# Mutating a nanobody against a bacterial DUF433 protein

A tryptophan, its broad indole ring carried on a helix, is the most distinctive residue of the site examined here. The target is a bacterial protein containing a DUF433 domain, and the site combines helical surface with short strands and an acidic loop. The binder is a nanobody of 126 residues. All structures and outcomes were computed, and none has been confirmed by experiment.

Target sequence: MQFEDYFYFFEDEIRLKGHRIWIDDVVNYYHQGYSPEQIASEFPGLKLEVLYATIAYYLHNQAQIDAYITQLKAWRERQYQTARTNSMMHRLRERVQRSP

Starting nanobody: QVQLVESGGGLVQAGGSLRLSCAVSGRTDSLKTFGWFRQAPGKEREFVAGILVKSGKTYVADSAKGRFTISRDNAKNSVYLQMDSLKPEDTALYYCAASDLSFSLMASNPALYAYWGQGTQVTVSS

The two are predicted to dock like this:
Amino acid sequence: MQFEDYFYFFEDEIRLKGHRIWIDDVVNYYHQGYSPEQIASEFPGLKLEVLYATIAYYLHNQAQIDAYITQLKAWRERQYQTARTNSMMHRLRERVQRSP
Amino acid sequence: QVQLVESGGGLVQAGGSLRLSCAVSGRTDSLKTFGWFRQAPGKEREFVAGILVKSGKTYVADSAKGRFTISRDNAKNSVYLQMDSLKPEDTALYYCAASDLSFSLMASNPALYAYWGQGTQVTVSS
């Protein structure tokens, strides 16, 4: 069994197979100093085997996964700011184009 | 361990074509993304093109769009960059890179690639 067998890789997402949990969800707790067992308690229904495999995979690829998470956070922030700007521009356009 | 060896670089006149090859060897079964990057003297490393192993989907930087094509031959463990309509601005050291991670929109980030070749020089004369 390969580590990759525990994950679903789709576009820029790395999701734990069989769960609605992504690798960055797990790693963020790990960065906060949570033990594997403490992390497991945050995700009801997460099998301990899958959690330990996730942490092992992270530690094996730590530099790349840390870079991935940093880029993902930056990308999400850019998408959030773009959505706010477009929403503000949409509201402004509706006010200007409003018919009597 | 993964080894990447680029070849196919050289001197070419503007408007010409080159095909770069990247021979991939070692433990290759975990590799999910390949990319080509380039670096001109005094500049930062720049993304050129990337390819996802599973889907075959490709991504090309705006500067190379319509001129460069990335492809992969799994049977030969090789990744290629076909470069057409070459310009003097394409002069750079070209690197093949690989990652155990799958990514599309973030394929342009060199920090996401764990394995790098030594590079092959491409020089485009005017």

Residues are numbered sequentially along each chain, without an antibody numbering scheme. Every mutation was made in the nanobody, and each design was built on, and compared with, the best design so far. The starting nanobody had no reliable modelled pose, so its contacts could not be assigned.

## Design 1: S104P and L112F

In CDR3, Ser104 became proline, which stiffens the backbone and lacks an amide hydrogen, and Leu112 became phenylalanine. The pair was predicted to impair binding and was dropped. The pose remained uncertain and offered no explanation.

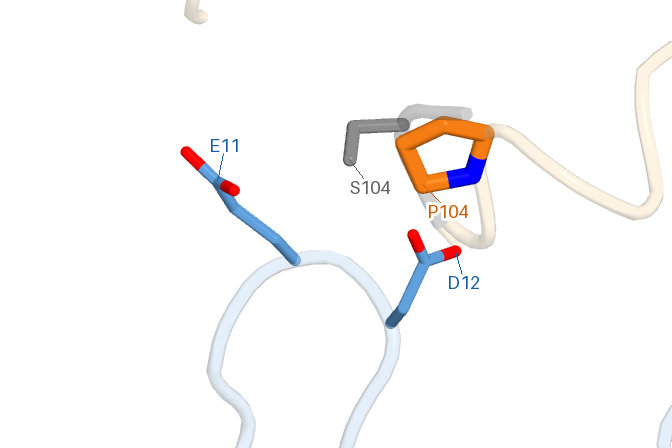
S104P near target Glu11 and Asp12, with the old side chain gray, the new one orange and target residues blue. Dashes in these pictures mark polar contacts in a single prediction; the text goes by what most predictions agree on, which may be fewer bonds.

## Design 2: K32I and L101Y

Isoleucine removed the charge of Lys32 in CDR1, while tyrosine replaced Leu101 in CDR3. This design scored below the starting nanobody, again without a trustworthy pose.

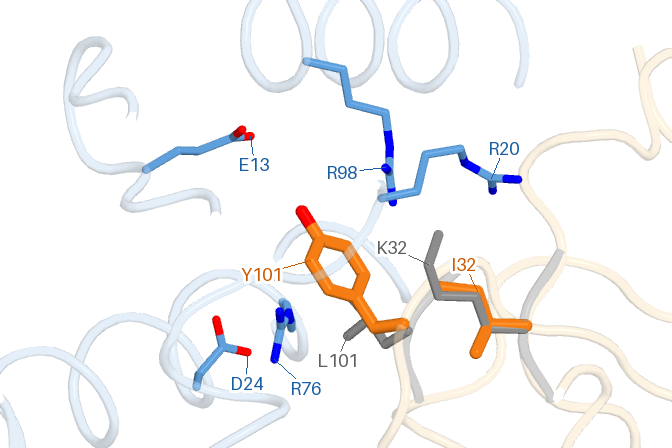
L101Y and K32I, with the old binder laid onto the new pose, and target Glu13, Arg20, Asp24, Arg76 and Arg98.

## Design 3: S30N and F103R

Ser30 in CDR1 became asparagine, and the aromatic Phe103 in CDR3 became a positively charged arginine. Predicted binding was reduced. No dependable contacts emerged to implicate either mutation.

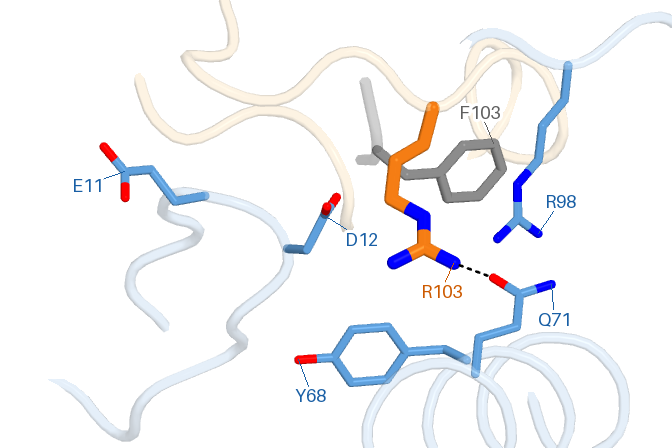
F103R with target Glu11, Asp12, Tyr68, Gln71 and Arg98.

## Design 4: L101V and F103L

Both mutations made a hydrophobic CDR3 side chain smaller. Together they were predicted to be deleterious, although the position of the nanobody was too uncertain to show why.

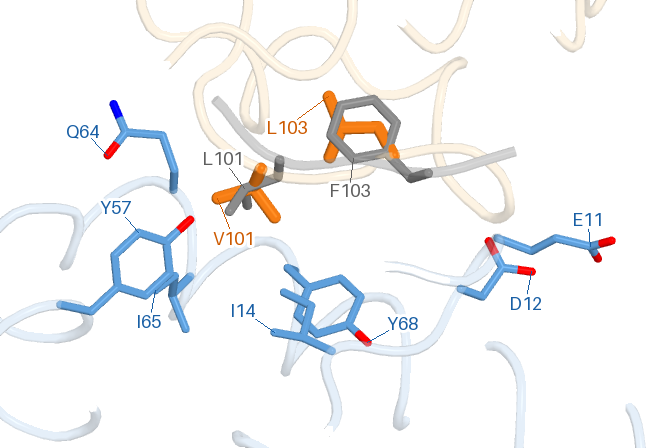
L101V and F103L with target Glu11, Asp12, Ile14, Tyr57, Gln64, Ile65 and Tyr68.

## Design 5: Y113Q

Late in CDR3, Tyr113 exchanged its ring for the flexible amide of glutamine. The nanobody was predicted to bind worse, and its placement stayed unresolved.

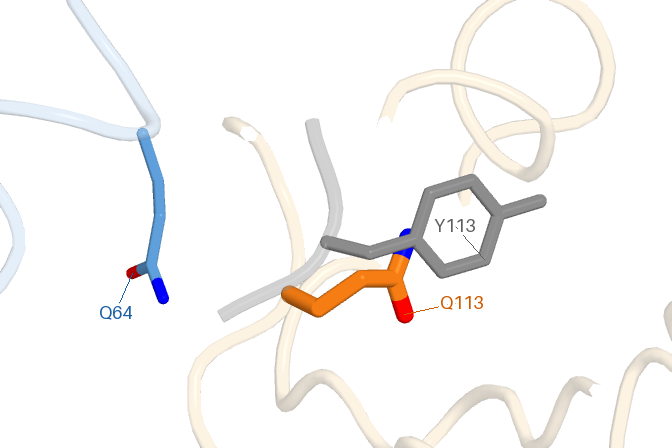
Y113Q with target Gln64.

## Design 6: S30V and L105D

Valine replaced Ser30, and aspartate put a negative charge in place of Leu105 in CDR3. The combination scored below the starting design, with no credible pose to interpret.

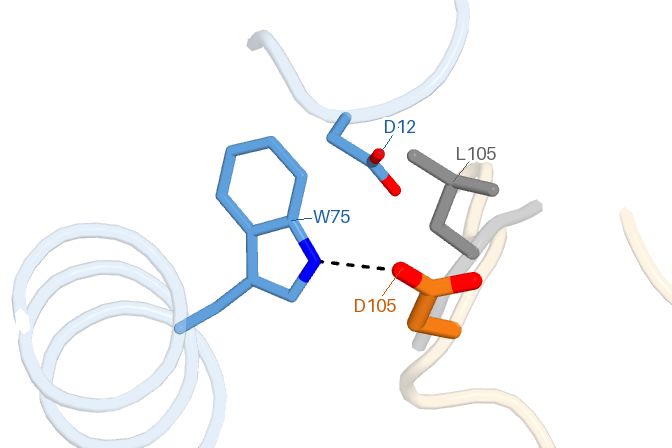
L105D with target Asp12 and Trp75.

## Design 7: S102L

The small, polar Ser102 in CDR3 became a larger, hydrophobic leucine. Predicted binding was essentially unchanged and the pose still doubtful, so serine was retained.

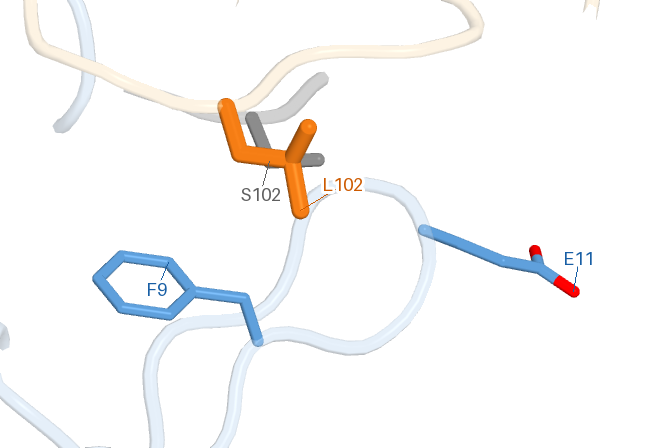
S102L with target Phe9 and Glu11.

## Design 8: L101I and N109A

Leu101 became its isomer isoleucine, and Asn109, also in CDR3, was trimmed to alanine. The pair was predicted to be neutral and was not kept. Without a settled pose, this said little about either position.

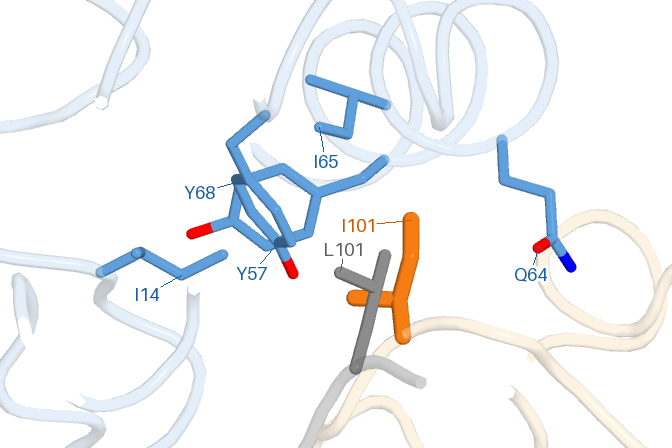
L101I with target Ile14, Tyr57, Gln64, Ile65 and Tyr68.

## Design 9: F103H and S104D

Histidine and aspartate made these neighbouring CDR3 positions more polar. They were predicted to impair binding, for reasons the unreliable model could not reveal.

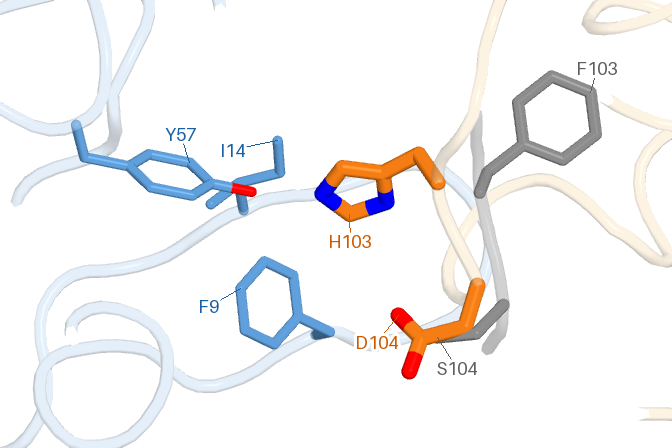
F103H and S104D, with the old binder laid onto the new pose, and target Phe9, Ile14 and Tyr57.

## Design 10: S102N and L112V

Ser102 was enlarged to asparagine and Leu112 shortened to valine. Predicted binding was reduced, no convincing pose appeared, and the starting nanobody remained the best design so far.

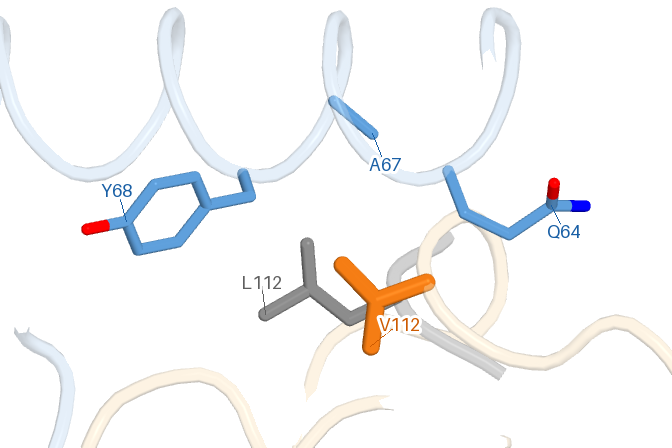
L112V with target Gln64, Ala67 and Tyr68.

## Design 11: M106F

The flexible Met106 in CDR3, which had no assignable contacts, became phenylalanine. This mutation was predicted to improve binding and was carried forward.

The nanobody now adopted a well-defined pose, with Phe106 packed against target Tyr68, Gln71, Leu72 and Trp75. A rigid aromatic ring probably suited this largely hydrophobic helical patch better than methionine did, and may have anchored the loop.

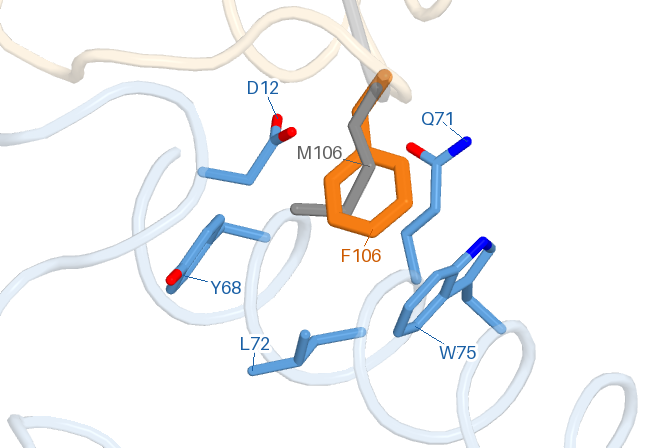
M106F with target Asp12, Tyr68, Gln71, Leu72 and Trp75.

## Design 12: S104F and L105K

Ser104, which hydrogen-bonded to target Asp12 through both backbone and side chain, became phenylalanine. Leu105, which made a backbone hydrogen bond to Asp12 and lay against Asp12 and Trp75, became lysine. The design scored above the best design so far, and both mutations were kept.

Phe104 retained only the backbone bond. Lys105 preserved the leucine's contacts and added a salt bridge to Asp12. Lysine plausibly suited this spot because its aliphatic stem can rest on tryptophan while its amine reaches a carboxylate, though the comparison could not separate the two mutations.

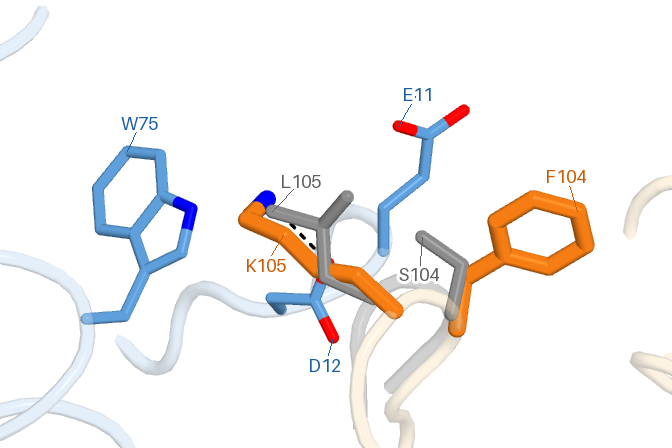
L105K and S104F with target Glu11, Asp12 and Trp75.

## Design 13: L101F and L112Y

Leu101, resting on target Gln64 and Ile65, became phenylalanine, and Leu112, on target Ala67 and Tyr68, became tyrosine. The nanobody was predicted to bind far worse, and both leucines stayed.

Both rings gained contacts. Phe101 also reached target Ile14, Tyr57 and Asn61, while Tyr112 hydrogen-bonded to Gln71 and the backbone of Ala67 and Tyr68. However, the nanobody's Ser102 and Phe103 lost their hydrogen bonds to the backbone of target Glu11, and its Ala114 left Gln64. The added bulk may have shifted CDR3 away from the acidic loop, at a cost the new contacts did not repay.

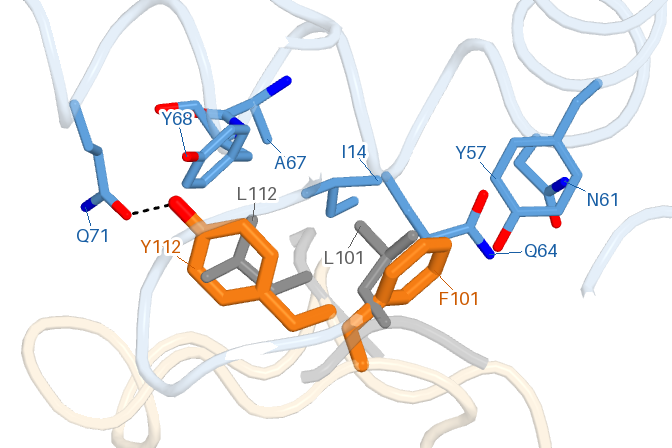
L101F and L112Y with target Ile14, Tyr57, Asn61, Gln64, Ala67, Tyr68 and Gln71.

## Design 14: F103L and F104S

Phe103, joined backbone to backbone with target Glu11, became leucine. Phe104, whose backbone bonded to target Asp12, reverted to serine. The pair was predicted to be deleterious and was set aside.

Leu103 only grazed Glu11 and Asp12. Ser104 lay against both and hydrogen-bonded to Glu11, but the backbone bonds from positions 103 to 105 were gone. The nanobody's Lys105 also stopped packing against Asp12, and its Leu101 against Ile65. A loosened hold on the acidic loop was a likely cause.

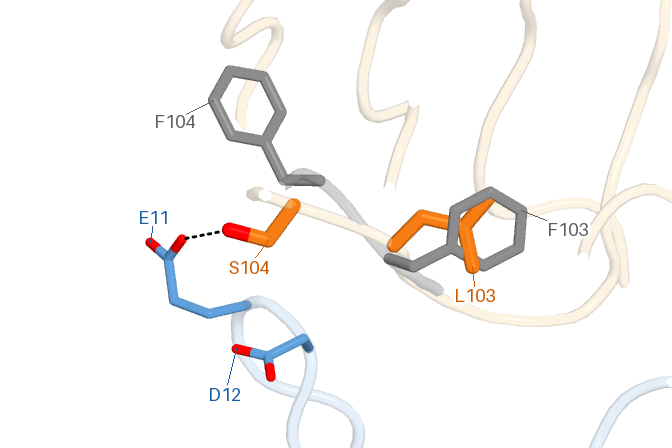
F104S and F103L with target Glu11 and Asp12.

## Design 15: K32F and F104H

Lys32, which formed a salt bridge with target Glu4 and leaned on Phe9, became phenylalanine. Phe104, with its backbone bond to target Asp12, became histidine. Predicted binding was reduced, so neither was adopted.

His104 kept that bond, and Phe32 packed against Glu4 and Phe9 but could not pair with the glutamate's charge. The lost salt bridge may have contributed, although the histidine could also have been responsible.

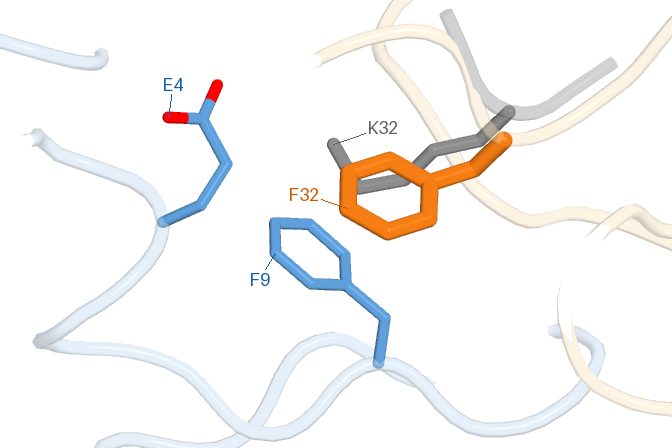
K32F with target Glu4 and Phe9.

## Design 16: K32Y and D100S

Lys32, still engaging target Glu4 and Phe9, became tyrosine. Asp100 in CDR3, only marginally in contact with target Tyr57 and Asn61, became serine. The design scored about level with the best design so far and was not retained.

Tyr32 lay against Glu4 without a salt bridge, and Ser100 hydrogen-bonded to Asn61 and, through its backbone, to Tyr57. The nanobody's Phe106 gained a backbone bond to Asp12, while its Ser102 and Phe103 lost their bonds to Glu11. Gains and losses may have cancelled.

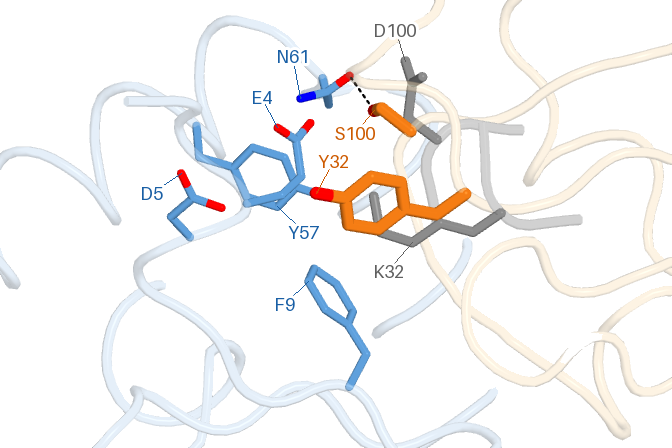
K32Y and D100S with target Glu4, Asp5, Phe9, Tyr57 and Asn61.

## Design 17: D100N and F103L

Asp100, at the fringe of target Tyr57 and Asn61, became asparagine, and Phe103, backbone-bonded to target Glu11, became leucine. Predicted binding was greatly improved, and both mutations were carried forward.

The nanobody's Asn100 and Ser99 now hydrogen-bonded to target Gln64. Its Leu101 left Ile65 and gained Phe9, and its Ser102 packed against Phe10, while Leu103 merely brushed Asp12. Packing from Asn109 to target Gln71 and from Ala114 to Gln64 was lost. An uncharged amide, able to donate as well as accept hydrogen bonds, may have let CDR3 settle better between helix and strand, but this comparison alone could not apportion the gain.

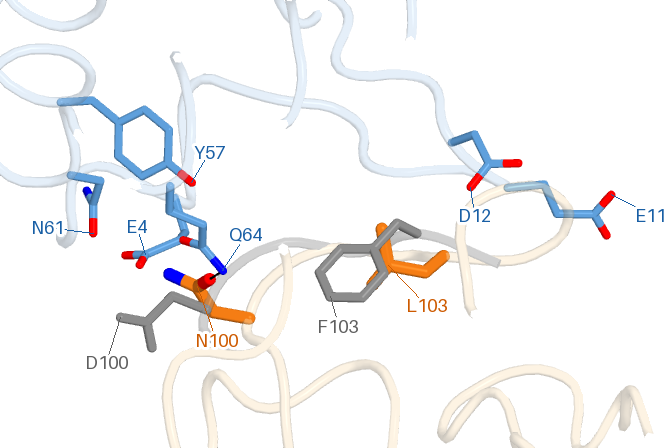
D100N and F103L with target Glu4, Glu11, Asp12, Tyr57, Asn61 and Gln64.

## Design 18: L101F and S102D

Leu101, packed against target Phe9, Gln64 and Tyr68, became phenylalanine. Ser102, which lay on target Phe9 and Phe10 and bonded to the backbone of Glu11 and Asp12, became aspartate. The pair was predicted to be neutral and was not kept.

Asp102 preserved the serine's contacts and added a backbone bond to Glu11. Phe101 exchanged Tyr68 for Ile14 and Ile65, but target Gln64 lost its hydrogen bonds from the nanobody's Ser99, Asn100 and Leu112. Extra packing apparently offset the lost polar contacts. Because L101F was tolerated here, it need not have caused the large drop in design 13.

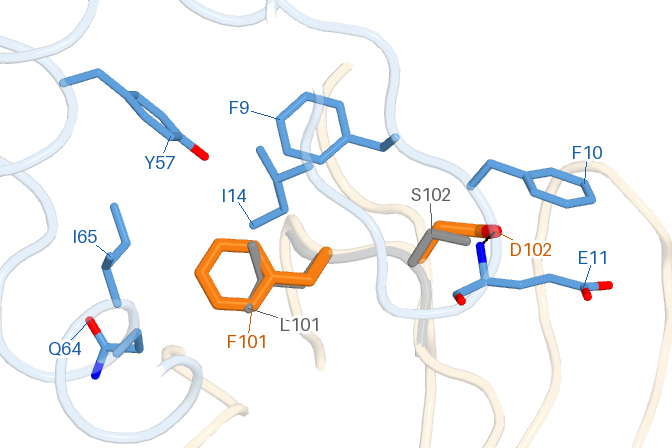
L101F and S102D with target Phe9, Phe10, Glu11, Ile14, Tyr57, Gln64 and Ile65.

## Design 19: F104S

Phe104, which rested on target Glu11 and bonded through its backbone to Asp12, reverted to serine. Predicted binding was unchanged, and phenylalanine stayed.

Ser104 kept both contacts and added a side-chain hydrogen bond to Asp12. The ring therefore seemed dispensable, which indirectly pointed to L105K as the useful mutation in design 12. This nanobody also differed from design 14 only in having Asn100 instead of Asp100, yet scored far above it, supporting a substantial role for D100N.

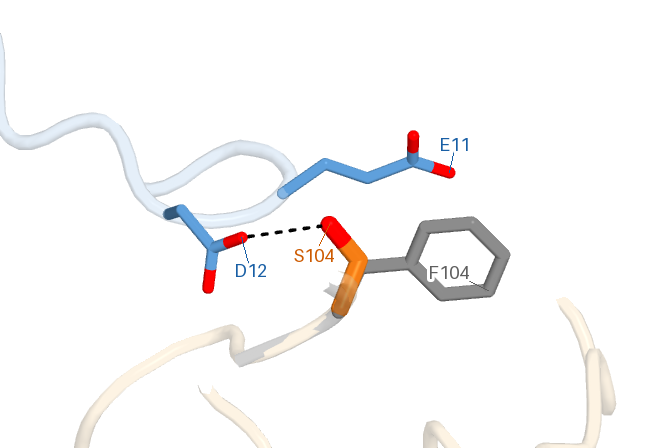
F104S with target Glu11 and Asp12.

## The final design and what the target favors

Design 17 was the best overall. It carried D100N, F103L, S104F, L105K and M106F, had a confidently modelled interface, and was predicted to bind far better than the starting nanobody.

Final nanobody: QVQLVESGGGLVQAGGSLRLSCAVSGRTDSLKTFGWFRQAPGKEREFVAGILVKSGKTYVADSAKGRFTISRDNAKNSVYLQMDSLKPEDTALYYCAASNLSLFKFASNPALYAYWGQGTQVTVSS

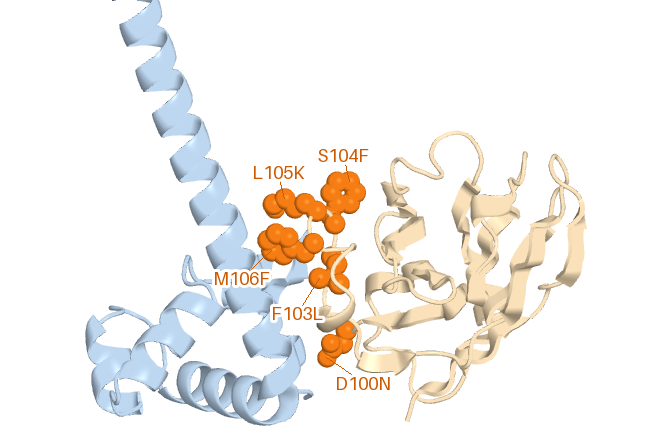
The whole final complex, with the target pale blue, the nanobody pale orange and side chains that differ from the start as orange spheres.

The predictions favored an interface carried mainly by CDR3. On the target's helix, they called for an aromatic ring at nanobody position 106 against Tyr68, Gln71, Leu72 and Trp75, and a neutral amide at position 100 to bond with Gln64. Leucines at positions 101 and 112 provided adequate packing around target Tyr68.

At the acidic loop, the predictions favored backbone hydrogen bonds from nanobody positions 102 and 104 to 106, complemented by positive charge: Lys105 paired with target Asp12, and Lys57 of CDR2 with target Glu11. Position 104 accepted serine or phenylalanine, while the side chain at position 103 contributed little direct contact.

The predictions argued against aspartate at position 100, against enlarging positions 101 and 112 to aromatic residues together and, more tentatively, against replacing Lys32. Above all, they discouraged adding contacts at the expense of the hydrogen bonds that hold CDR3 to the target's Glu11 and Asp12.